# Tuning a minibinder against a DUF1064 domain-containing protein

The target is a DUF1064 domain-containing protein from Pseudomonadota.

Target sequence: MKAGKQNKTEAAYEDSVLKPAMQAGEILWYRFEGVKLRLADNTFYTPDYAVMRADGAIEVHEVKGHWMDDARVKIKVAAEQYPFRFIAVKPLPKKRGGGWETEVFS

Starting minibinder, the first baseline: MEREISLEEGIEIARRMSPSLRILYLRLLLQSAAQGFVARIDDDGIVKVPIRTAFRRSDGRIKGRDLEAYFDPNSDQWVFDVIRDVSEEELR

Here is the predicted structure of the unmutated complex.
Amino acid sequence: MKAGKQNKTEAAYEDSVLKPAMQAGEILWYRFEGVKLRLADNTFYTPDYAVMRADGAIEVHEVKGHWMDDARVKIKVAAEQYPFRFIAVKPLPKKRGGGWETEVFS
Amino acid sequence: MEREISLEEGIEIARRMSPSLRILYLRLLLQSAAQGFVARIDDDGIVKVPIRTAFRRSDGRIKGRDLEAYFDPNSDQWVFDVIRDVSEEELR
Repeated sequence: MKAGKQNKTEAAYEDSVLKPAMQAGEILWYRFEGVKLRLADNTFYTPDYAVMRADGAIEVHEVKGHWMDDARVKIKVAAEQYPFRFIAVKPLPKKRGGGWETEVFS
Repeated sequence: MEREISLEEGIEIARRMSPSLRILYLRLLLQSAAQGFVARIDDDGIVKVPIRTAFRRSDGRIKGRDLEAYFDPNSDQWVFDVIRDVSEEELR
């Protein structure tokens, strides 16, 4: 079993959004599961993607095929503790134009 | 055991890092130094970088936090810990 392997929805986001953004110079880098944020004693949060914008700002991108109950709690708690931009992205069905819907938590 | 390092030593350490690791490391190190903090290195060669942040809460108040950041080569992740809250007075 491969630890840290992205699922199909994460791979689609990376291929359709993150890679083109880096090629266009909008982001400097991204890394799947590239940050670990301590929320409390023995409680950590590893978002799907760490992203650095061209201006150096750090973003956390969660790719949501399905929300797990505790994942929404962790992103909300992290957004209250860390000065990063926290967003979740969800694929839109083609009948609604495709692409990705963004929810901002910071 | 941790020891303090100079900005110059911290920059020299960056030369041994991968390009993506170096980018965030240097931004954090330079911010830390500009804020008057001193980075430390432990016995395993891990550089601990203190930074002060400020951000607006949902209630409109500004909240400050001192963070410590370091790259953990075992997990291949940046680790961020909250060191302490920083009052609005300290941020002014």

All structures and outcomes here are computed predictions, not experimental measurements.

## 1. Gln77Glu

Gln77, on binder strand 5, hydrogen-bonds to the target's Thr46 and Glu33 backbone and rests against its Gly34 and Lys36. For binding to the target, Gln77Glu is predicted to be harmful, so glutamine stays.

Glutamate forms a salt bridge with target Lys36 but gives up glutamine's hydrogen bonds, and the backbone bond between binder Trp78 and target Gly34 also disappears. The new charge pair probably cannot make up for the frayed pairing between the chains.

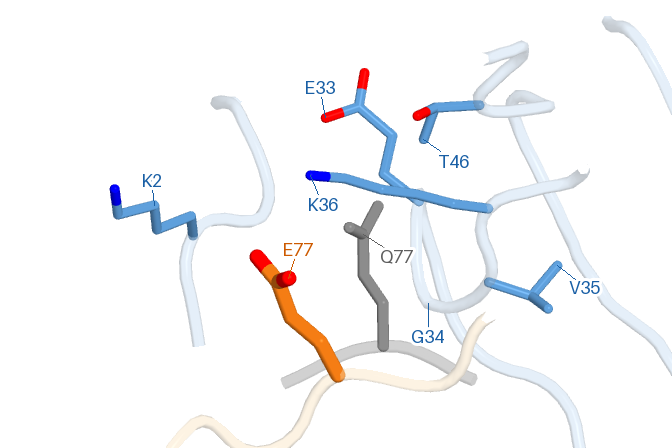
Gln77Glu, with the old side chain in gray, the new one in orange, and target residues including Glu33, Gly34, Lys36 and Thr46 in blue. Here and below, any dashes link polar atoms that lie close in one sampled model; the discussion ignores those that don't recur across predictions.

## 2. Phe80Ile

Further along strand 5, Phe80 sets its ring against target Leu37, Tyr82 and Phe84, while its backbone hydrogen-bonds to target Lys36, Arg38 and Tyr82. With Phe80Ile, the modelled association with the target seems to deteriorate, and the baseline stands.

Isoleucine keeps the same partners, although binder Arg27 loses touch with target Met52, and binder Gln77 with target Lys36. A smaller, branched side chain may fill this hydrophobic site less completely than a flat ring.

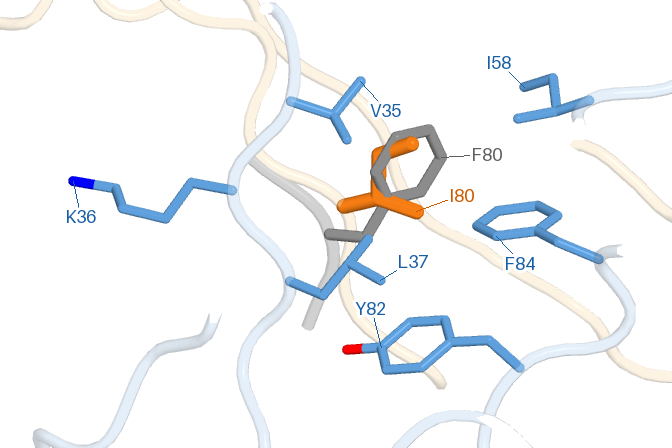
Phe80Ile among target Leu37, Ile58, Tyr82 and Phe84.

## 3. Arg65Tyr

Arg65, on binder strand 4, lies against target Gln81 and hydrogen-bonds to its backbone. The Arg65Tyr mutant is expected to bind less avidly than the baseline and is set aside.

Tyrosine touches target Gln81 and Pro83, and binder Arg27 and Phe55 pick up contacts, but the hydrogen bond is gone. Arginine's flexible hydrogen-bond donor likely serves this helix end on the target better than added packing does.

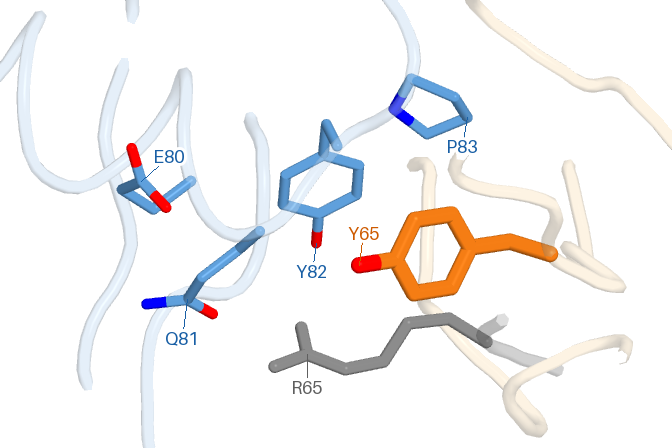
Arg65Tyr beside target Glu80, Gln81, Tyr82 and Pro83.

## 4. Val79Gln

Val79, on binder strand 5, leans on target Lys36. The Val79Gln variant shows essentially unchanged binding in the prediction, so valine remains.

Glutamine meets the same lysine. Either side chain can presumably offer enough carbon surface to lie along the lysine's stem.

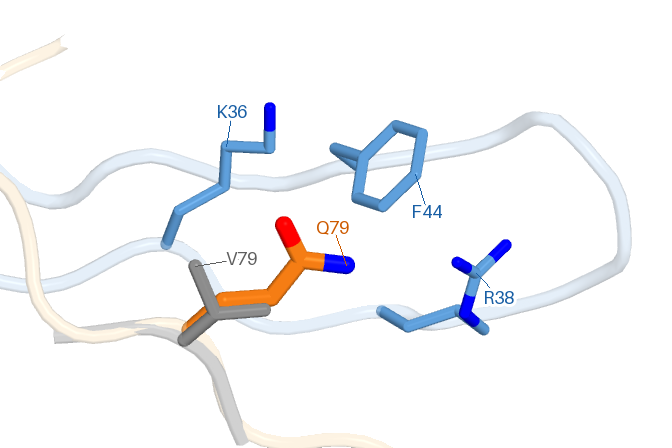
Val79Gln with target Lys36, Arg38 and Phe44.

## 5. Phe55Glu

Phe55, on binder strand 3, covers target Tyr82 and Pro83. Relative to the baseline, predicted binding persists about unchanged with Phe55Glu, which is not adopted.

Glutamate keeps only the Pro83 contact. Meanwhile, binder Lys63 gains a salt bridge to target Glu80 and a hydrogen bond to its backbone, which may offset the missing ring.

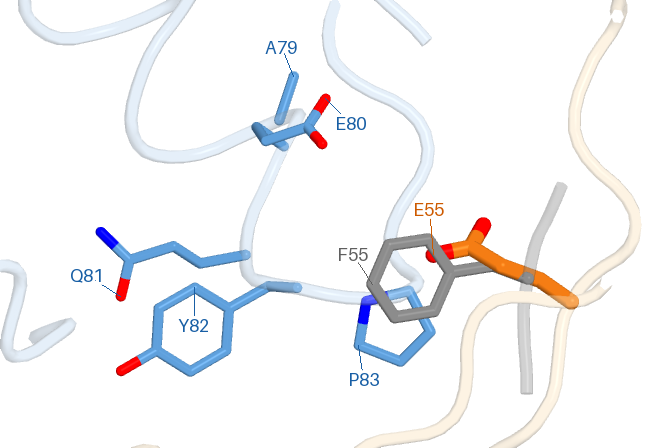
Phe55Glu near target Glu80, Tyr82 and Pro83.

## 6. Leu24Tyr

Leu24, on binder helix 2, sits in a hydrophobic patch formed by target Trp29, Met52 and Ile58. For binding, Leu24Tyr is computed to be largely inconsequential, and leucine is retained.

Tyrosine reaches only Met52, and binder Ser20 loses its hydrogen bond to target Arg31. That these losses cost so little suggests that the precise fit of this helix is not critical.

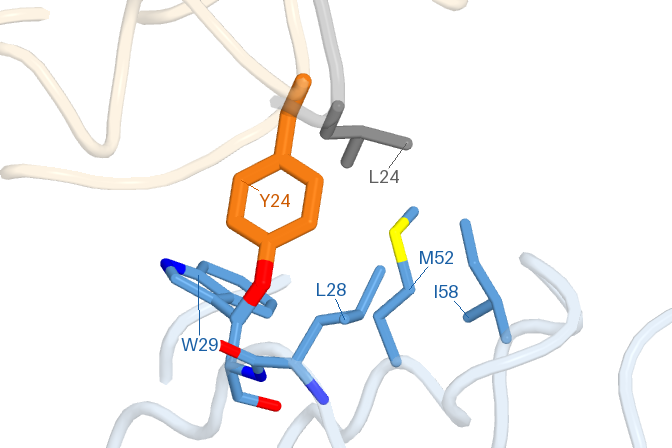
Leu24Tyr with target Leu28, Trp29, Met52 and Ile58.

## 7. Leu67Asn

Leu67, on binder strand 4, nestles against the rings of target Tyr82 and Pro83. With Leu67Asn, the association seems to weaken in the model, so the candidate is dropped.

Asparagine only grazes Tyr82, and nearby binder Arg65 loses its hydrogen bond to the backbone of target Gln81. A short polar amide is probably a poor cover for this largely nonpolar surface.

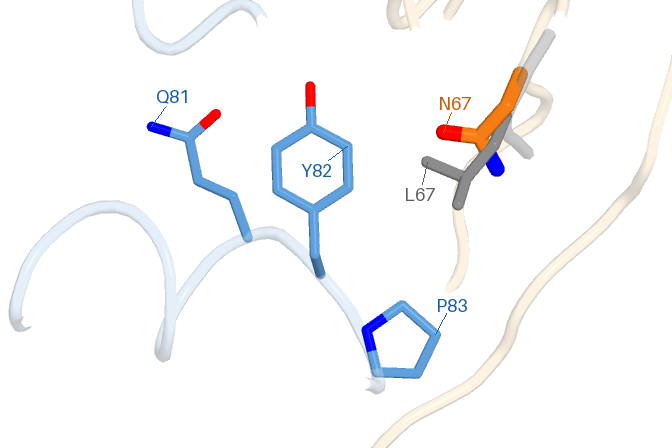
Leu67Asn beside target Gln81, Tyr82 and Pro83.

## 8. Gln77Tyr

This candidate places an aromatic ring at binder Gln77, which bonds to the target's Thr46 and Glu33 backbone and contacts its Gly34 and Lys36. By prediction, the Gln77Tyr mutant should bind far less avidly than the baseline, which stays in place.

Tyrosine merely brushes target Arg31, Gly34 and Lys36. As with glutamate, the backbone bond from binder Trp78 to target Gly34 is lost. The bulky ring may hold the chains apart where their pairing begins.

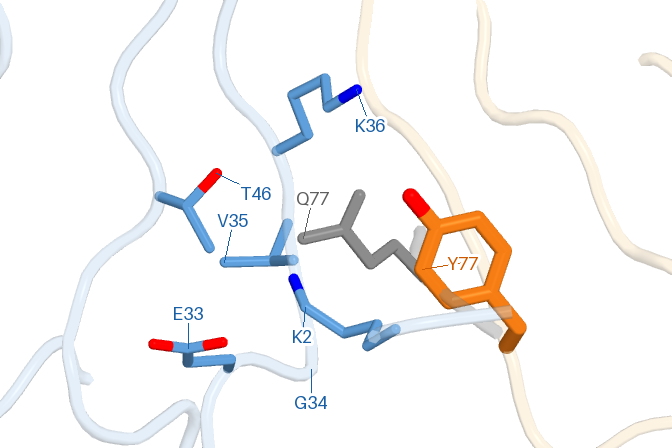
Gln77Tyr with target Glu33, Gly34, Lys36 and Thr46.

## 9. Phe80Gln

Binder Phe80 combines backbone pairing to target Lys36 and Arg38 with ring contacts to target Leu37, Tyr82 and Phe84. The Phe80Gln variant shows greatly reduced predicted binding and is discarded.

The binder can no longer be placed reliably on the target, so no new contacts can be described. A plausible cause is the cost of burying a polar amide among hydrophobic side chains.

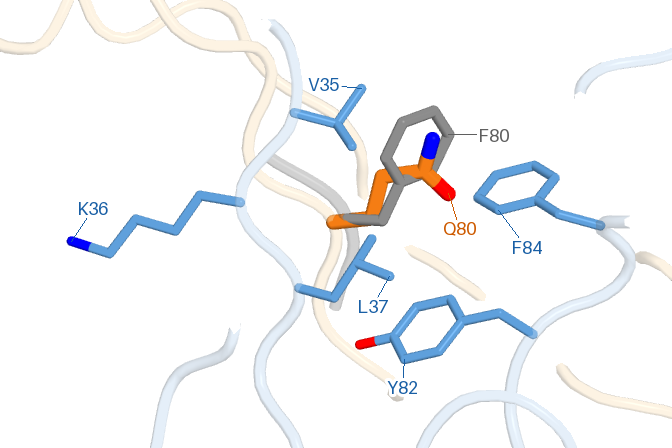
Phe80Gln with target Val35, Leu37, Tyr82 and Phe84.

## 10. Val82Glu

The binder's Val82, on strand 5, touches the target's Tyr82. Relative to the baseline, predicted binding improves with Val82Glu, and this candidate becomes the new baseline.

Glutamate trades that contact for a hydrogen bond to target Gln81. Elsewhere, binder Phe55 gains target Phe84 and Arg85 as neighbours, while the ring of binder Phe80 loses contact with target Tyr82. A longer, polar side chain probably suits this spot because it can reach the glutamine, though the surrounding shifts may contribute.

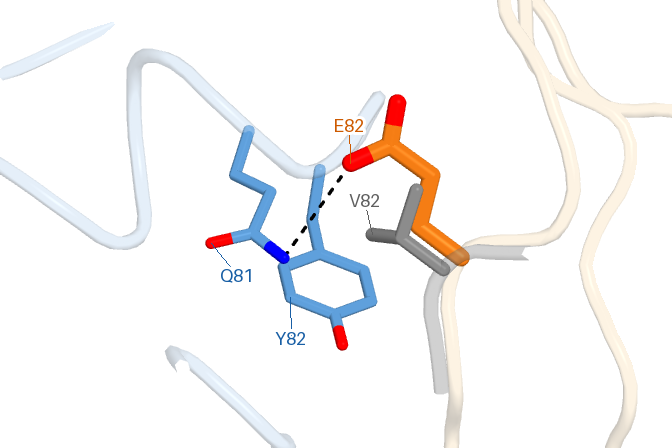
Binder substitution Val82Glu beside target Gln81 and Tyr82.

## 11. Lys63Ser

In the new baseline, Lys63 on binder strand 4 forms a salt bridge with target Glu80, hydrogen-bonds to its backbone, and lies along it and target Pro83. For binding, Lys63Ser is predicted to be very harmful, so lysine is kept.

Serine makes no lasting contact with the target, and the contacts of binder helix 2 rearrange. Lysine likely matters for both its reach and its positive charge, neither of which serine supplies.

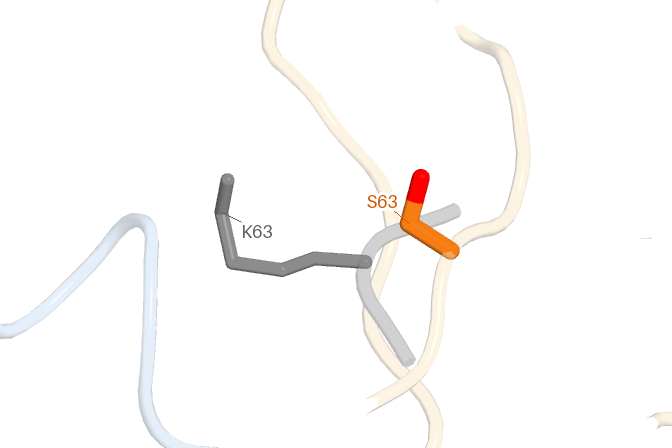
Lys63Ser, with the old binder superimposed on the new pose.

## 12. Phe80Lys

The ring of binder Phe80 now sits among target Val35, Leu37, Ile58 and Phe84, with its backbone bonds intact. With Phe80Lys, the computed association seems to deteriorate sharply, and the baseline is unchanged.

As with glutamine, no trustworthy bound arrangement emerges. Lysine has a long carbon stem, but its charged tip is presumably costly to strip of water in such a hydrophobic site.

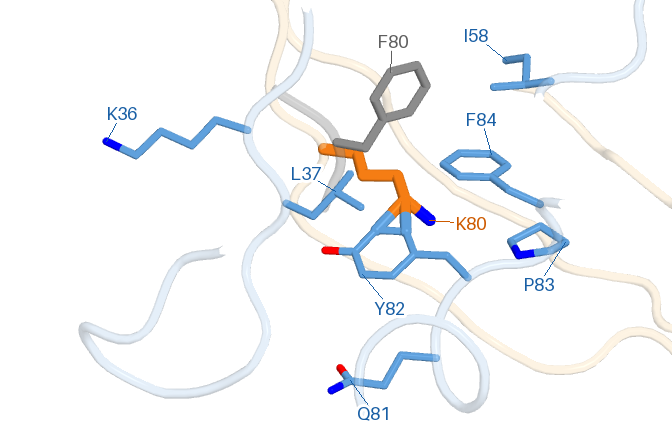
Phe80Lys with target Leu37, Ile58, Tyr82 and Phe84.

## 13. Trp78Ala

Trp78, on binder strand 5, lays its indole against target Trp29 and Val35, while its backbone pairs with target Gly34 and Lys36. The Trp78Ala mutant is expected to bind far more avidly than the baseline. It is carried forward, making the baseline Trp78Ala + Val82Glu.

Alanine keeps the backbone bonds and sheds the side-chain contacts. Binder Val79 now reaches target Phe44 and binder Glu82 rests on target Gln81, while helix 2 loses some contacts. The large indole may have been crowding the interface, so that removing it lets the strands settle together.

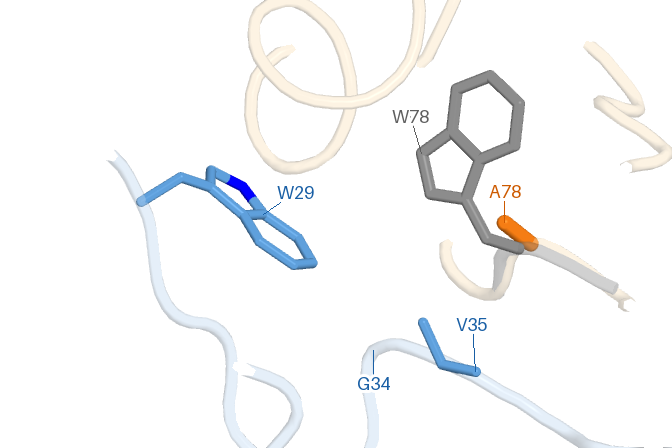
Trp78Ala beside target Trp29, Gly34 and Val35.

## 14. Ala78Thr

Binder Ala78 engages the target only through backbone hydrogen bonds to Gly34 and Lys36. The Ala78Thr variant shows much weaker binding in the model, so alanine stays.

Threonine preserves those bonds, so its own contacts do not explain the drop. Farther away, binder Arg27 parts from target Leu28, and binder Phe55 from target Phe84. Together with the tryptophan result, this suggests a tight space in which even a small branched side chain disturbs how the binder sits.

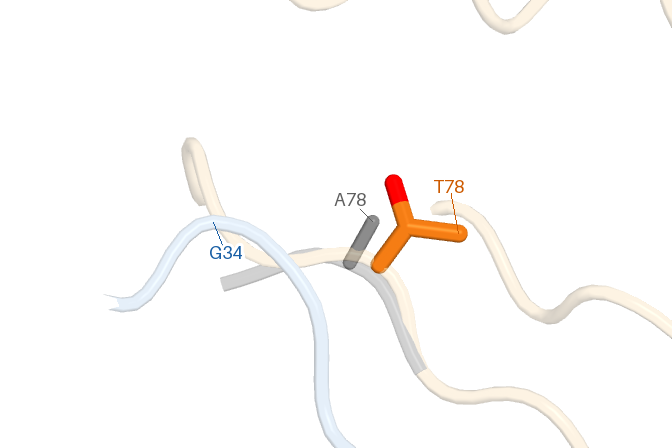
Ala78Thr next to target Gly34.

## 15. Gln77His

In the current baseline, binder Gln77 hydrogen-bonds to the backbone of target Glu33 and touches target Gly34. For binding, Gln77His is predicted to make little difference, and it is not taken up.

Histidine lies against target Gly34 and Lys36 without the bond to Glu33. Unlike glutamate and tyrosine, which are compared with the starting design, it leaves the neighbouring backbone pairing intact. That pairing may matter more than glutamine's own hydrogen bond.

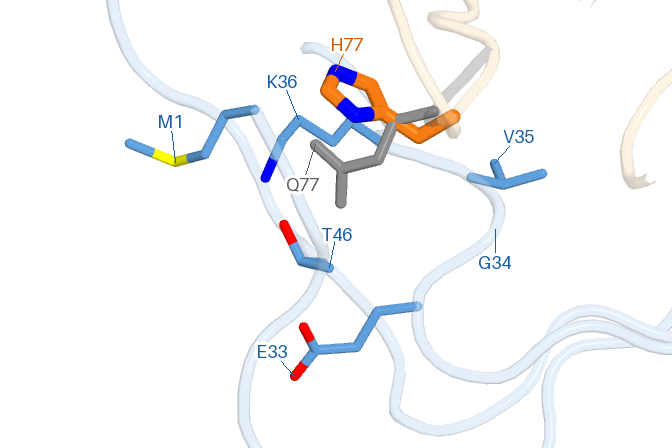
Gln77His with target Glu33, Gly34, Lys36 and Thr46.

## 16. Phe55Leu

Binder Phe55 now spans target Pro83, Phe84, Arg85 and Ser106. With Phe55Leu, the modelled association seems to hold, and the baseline keeps phenylalanine.

Leucine still covers Pro83 and Phe84, and binder Glu82 gains a hydrogen bond to target Gln81. Since glutamate is also tolerated at position 55 in the starting design, the aromatic ring appears dispensable.

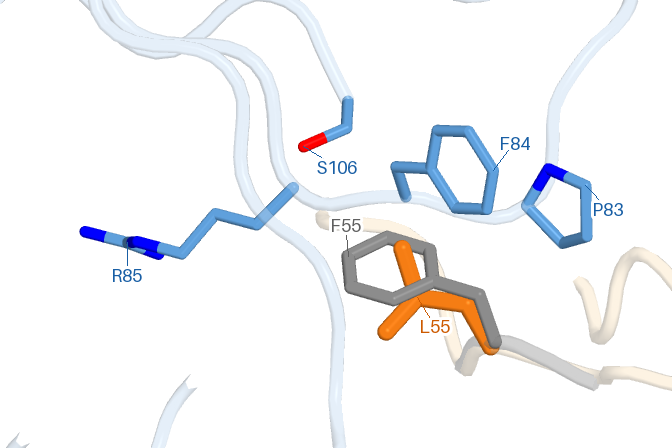
Phe55Leu among target Pro83, Phe84, Arg85 and Ser106.

## 17. Arg57Lys

Arg57, on binder strand 3, makes a salt bridge with target Glu80 and a hydrogen bond to the backbone of target Ala79. The Arg57Lys mutant is expected to bind about as well as the baseline, so arginine remains.

Lysine keeps the salt bridge but not the hydrogen bond, while binder Glu82 again bonds to target Gln81. Preserving the positive charge may be sufficient here.

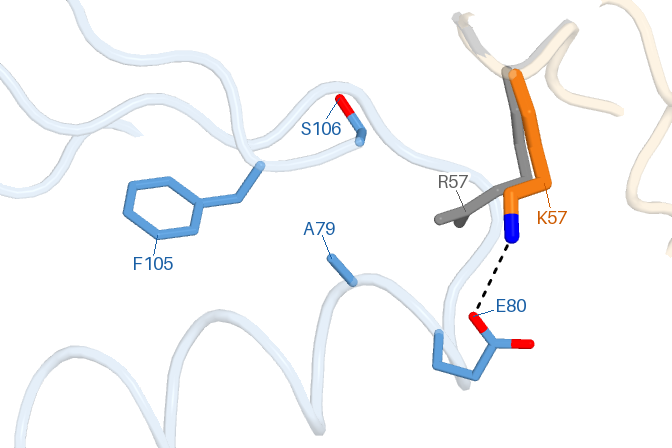
Arg57Lys near target Ala79, Glu80, Phe105 and Ser106.

## 18. Leu67Phe

Binder Leu67 now fits against target Tyr82, Pro83 and Phe84. Relative to the baseline, predicted binding deteriorates with Leu67Phe, and leucine is retained.

Phenylalanine touches Tyr82 and Pro83 but misses Phe84, and binder Phe55 loses target Phe84 and Arg85. Read alongside the asparagine candidate, this suggests that the site selects for shape as well as hydrophobicity.

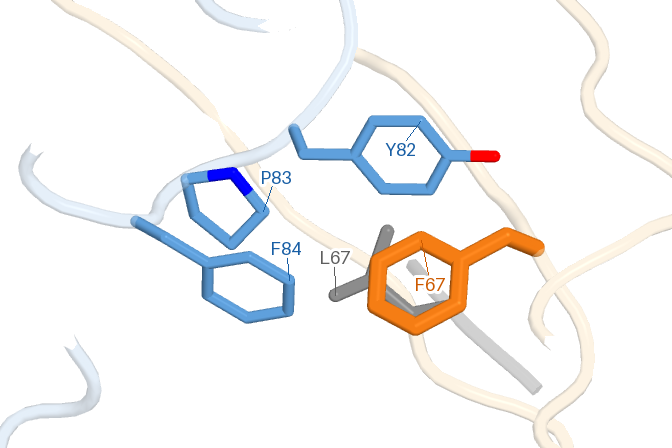
Leu67Phe beside target Tyr82, Pro83 and Phe84.

## 19. Ser20Arg

Ser20, on binder helix 2, touches target Arg31 and makes a backbone hydrogen bond with target Trp29. For binding, Ser20Arg is computed to be roughly neutral, so serine stays.

Arginine maintains these contacts while bringing its positive charge close to that of Arg31. The repulsion may be softened because such flexible side chains can turn their tips toward water.

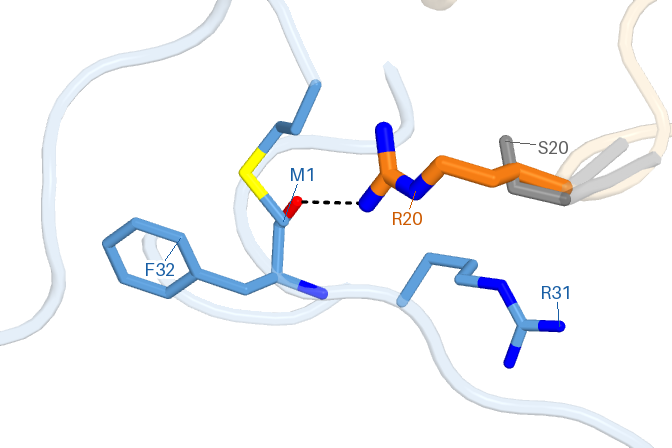
Ser20Arg with target Met1, Arg31 and Phe32.

## What this target wants from a binder

The best design overall is Trp78Ala + Val82Glu, which is predicted to bind far better than the starting minibinder.

Final sequence: MEREISLEEGIEIARRMSPSLRILYLRLLLQSAAQGFVARIDDDGIVKVPIRTAFRRSDGRIKGRDLEAYFDPNSDQAVFDEIRDVSEEELR

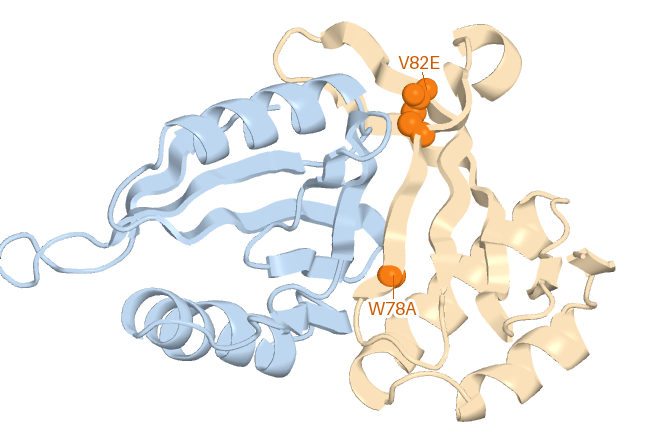
The whole final complex, with the target in pale blue, the binder in pale orange, and the substituted binder side chains Ala78 and Glu82 as orange spheres.

The predictions favor a binder strand whose backbone pairs with target Gly34, Lys36 and Arg38. On that strand, position 80 does best with phenylalanine, set among target Val35, Leu37, Ile58, Tyr82 and Phe84. Isoleucine falls short there, and glutamine and lysine fare far worse. Binder position 78 favors the small alanine over tryptophan or threonine, even though tryptophan touches more of the target. At binder position 77, glutamine or histidine is compatible with the pairing, whereas glutamate and especially tyrosine are best avoided.

Around target Glu80 to Phe84, the predictions favor leucine at binder position 67 over a polar amide or a larger ring, with long polar side chains nearby. Binder Lys63 and Arg65 reach the backbone at the end of the target helix, and replacing them with serine and tyrosine, respectively, weakens predicted binding. Glutamate is preferred to valine at binder position 82, next to target Gln81.

Binder positions 20, 24, 55, 57 and 79 tolerate the substitutions tried, without a clear predicted gain. Overall, the predictions favor intact strand pairing and side chains sized to their sites over added bulk.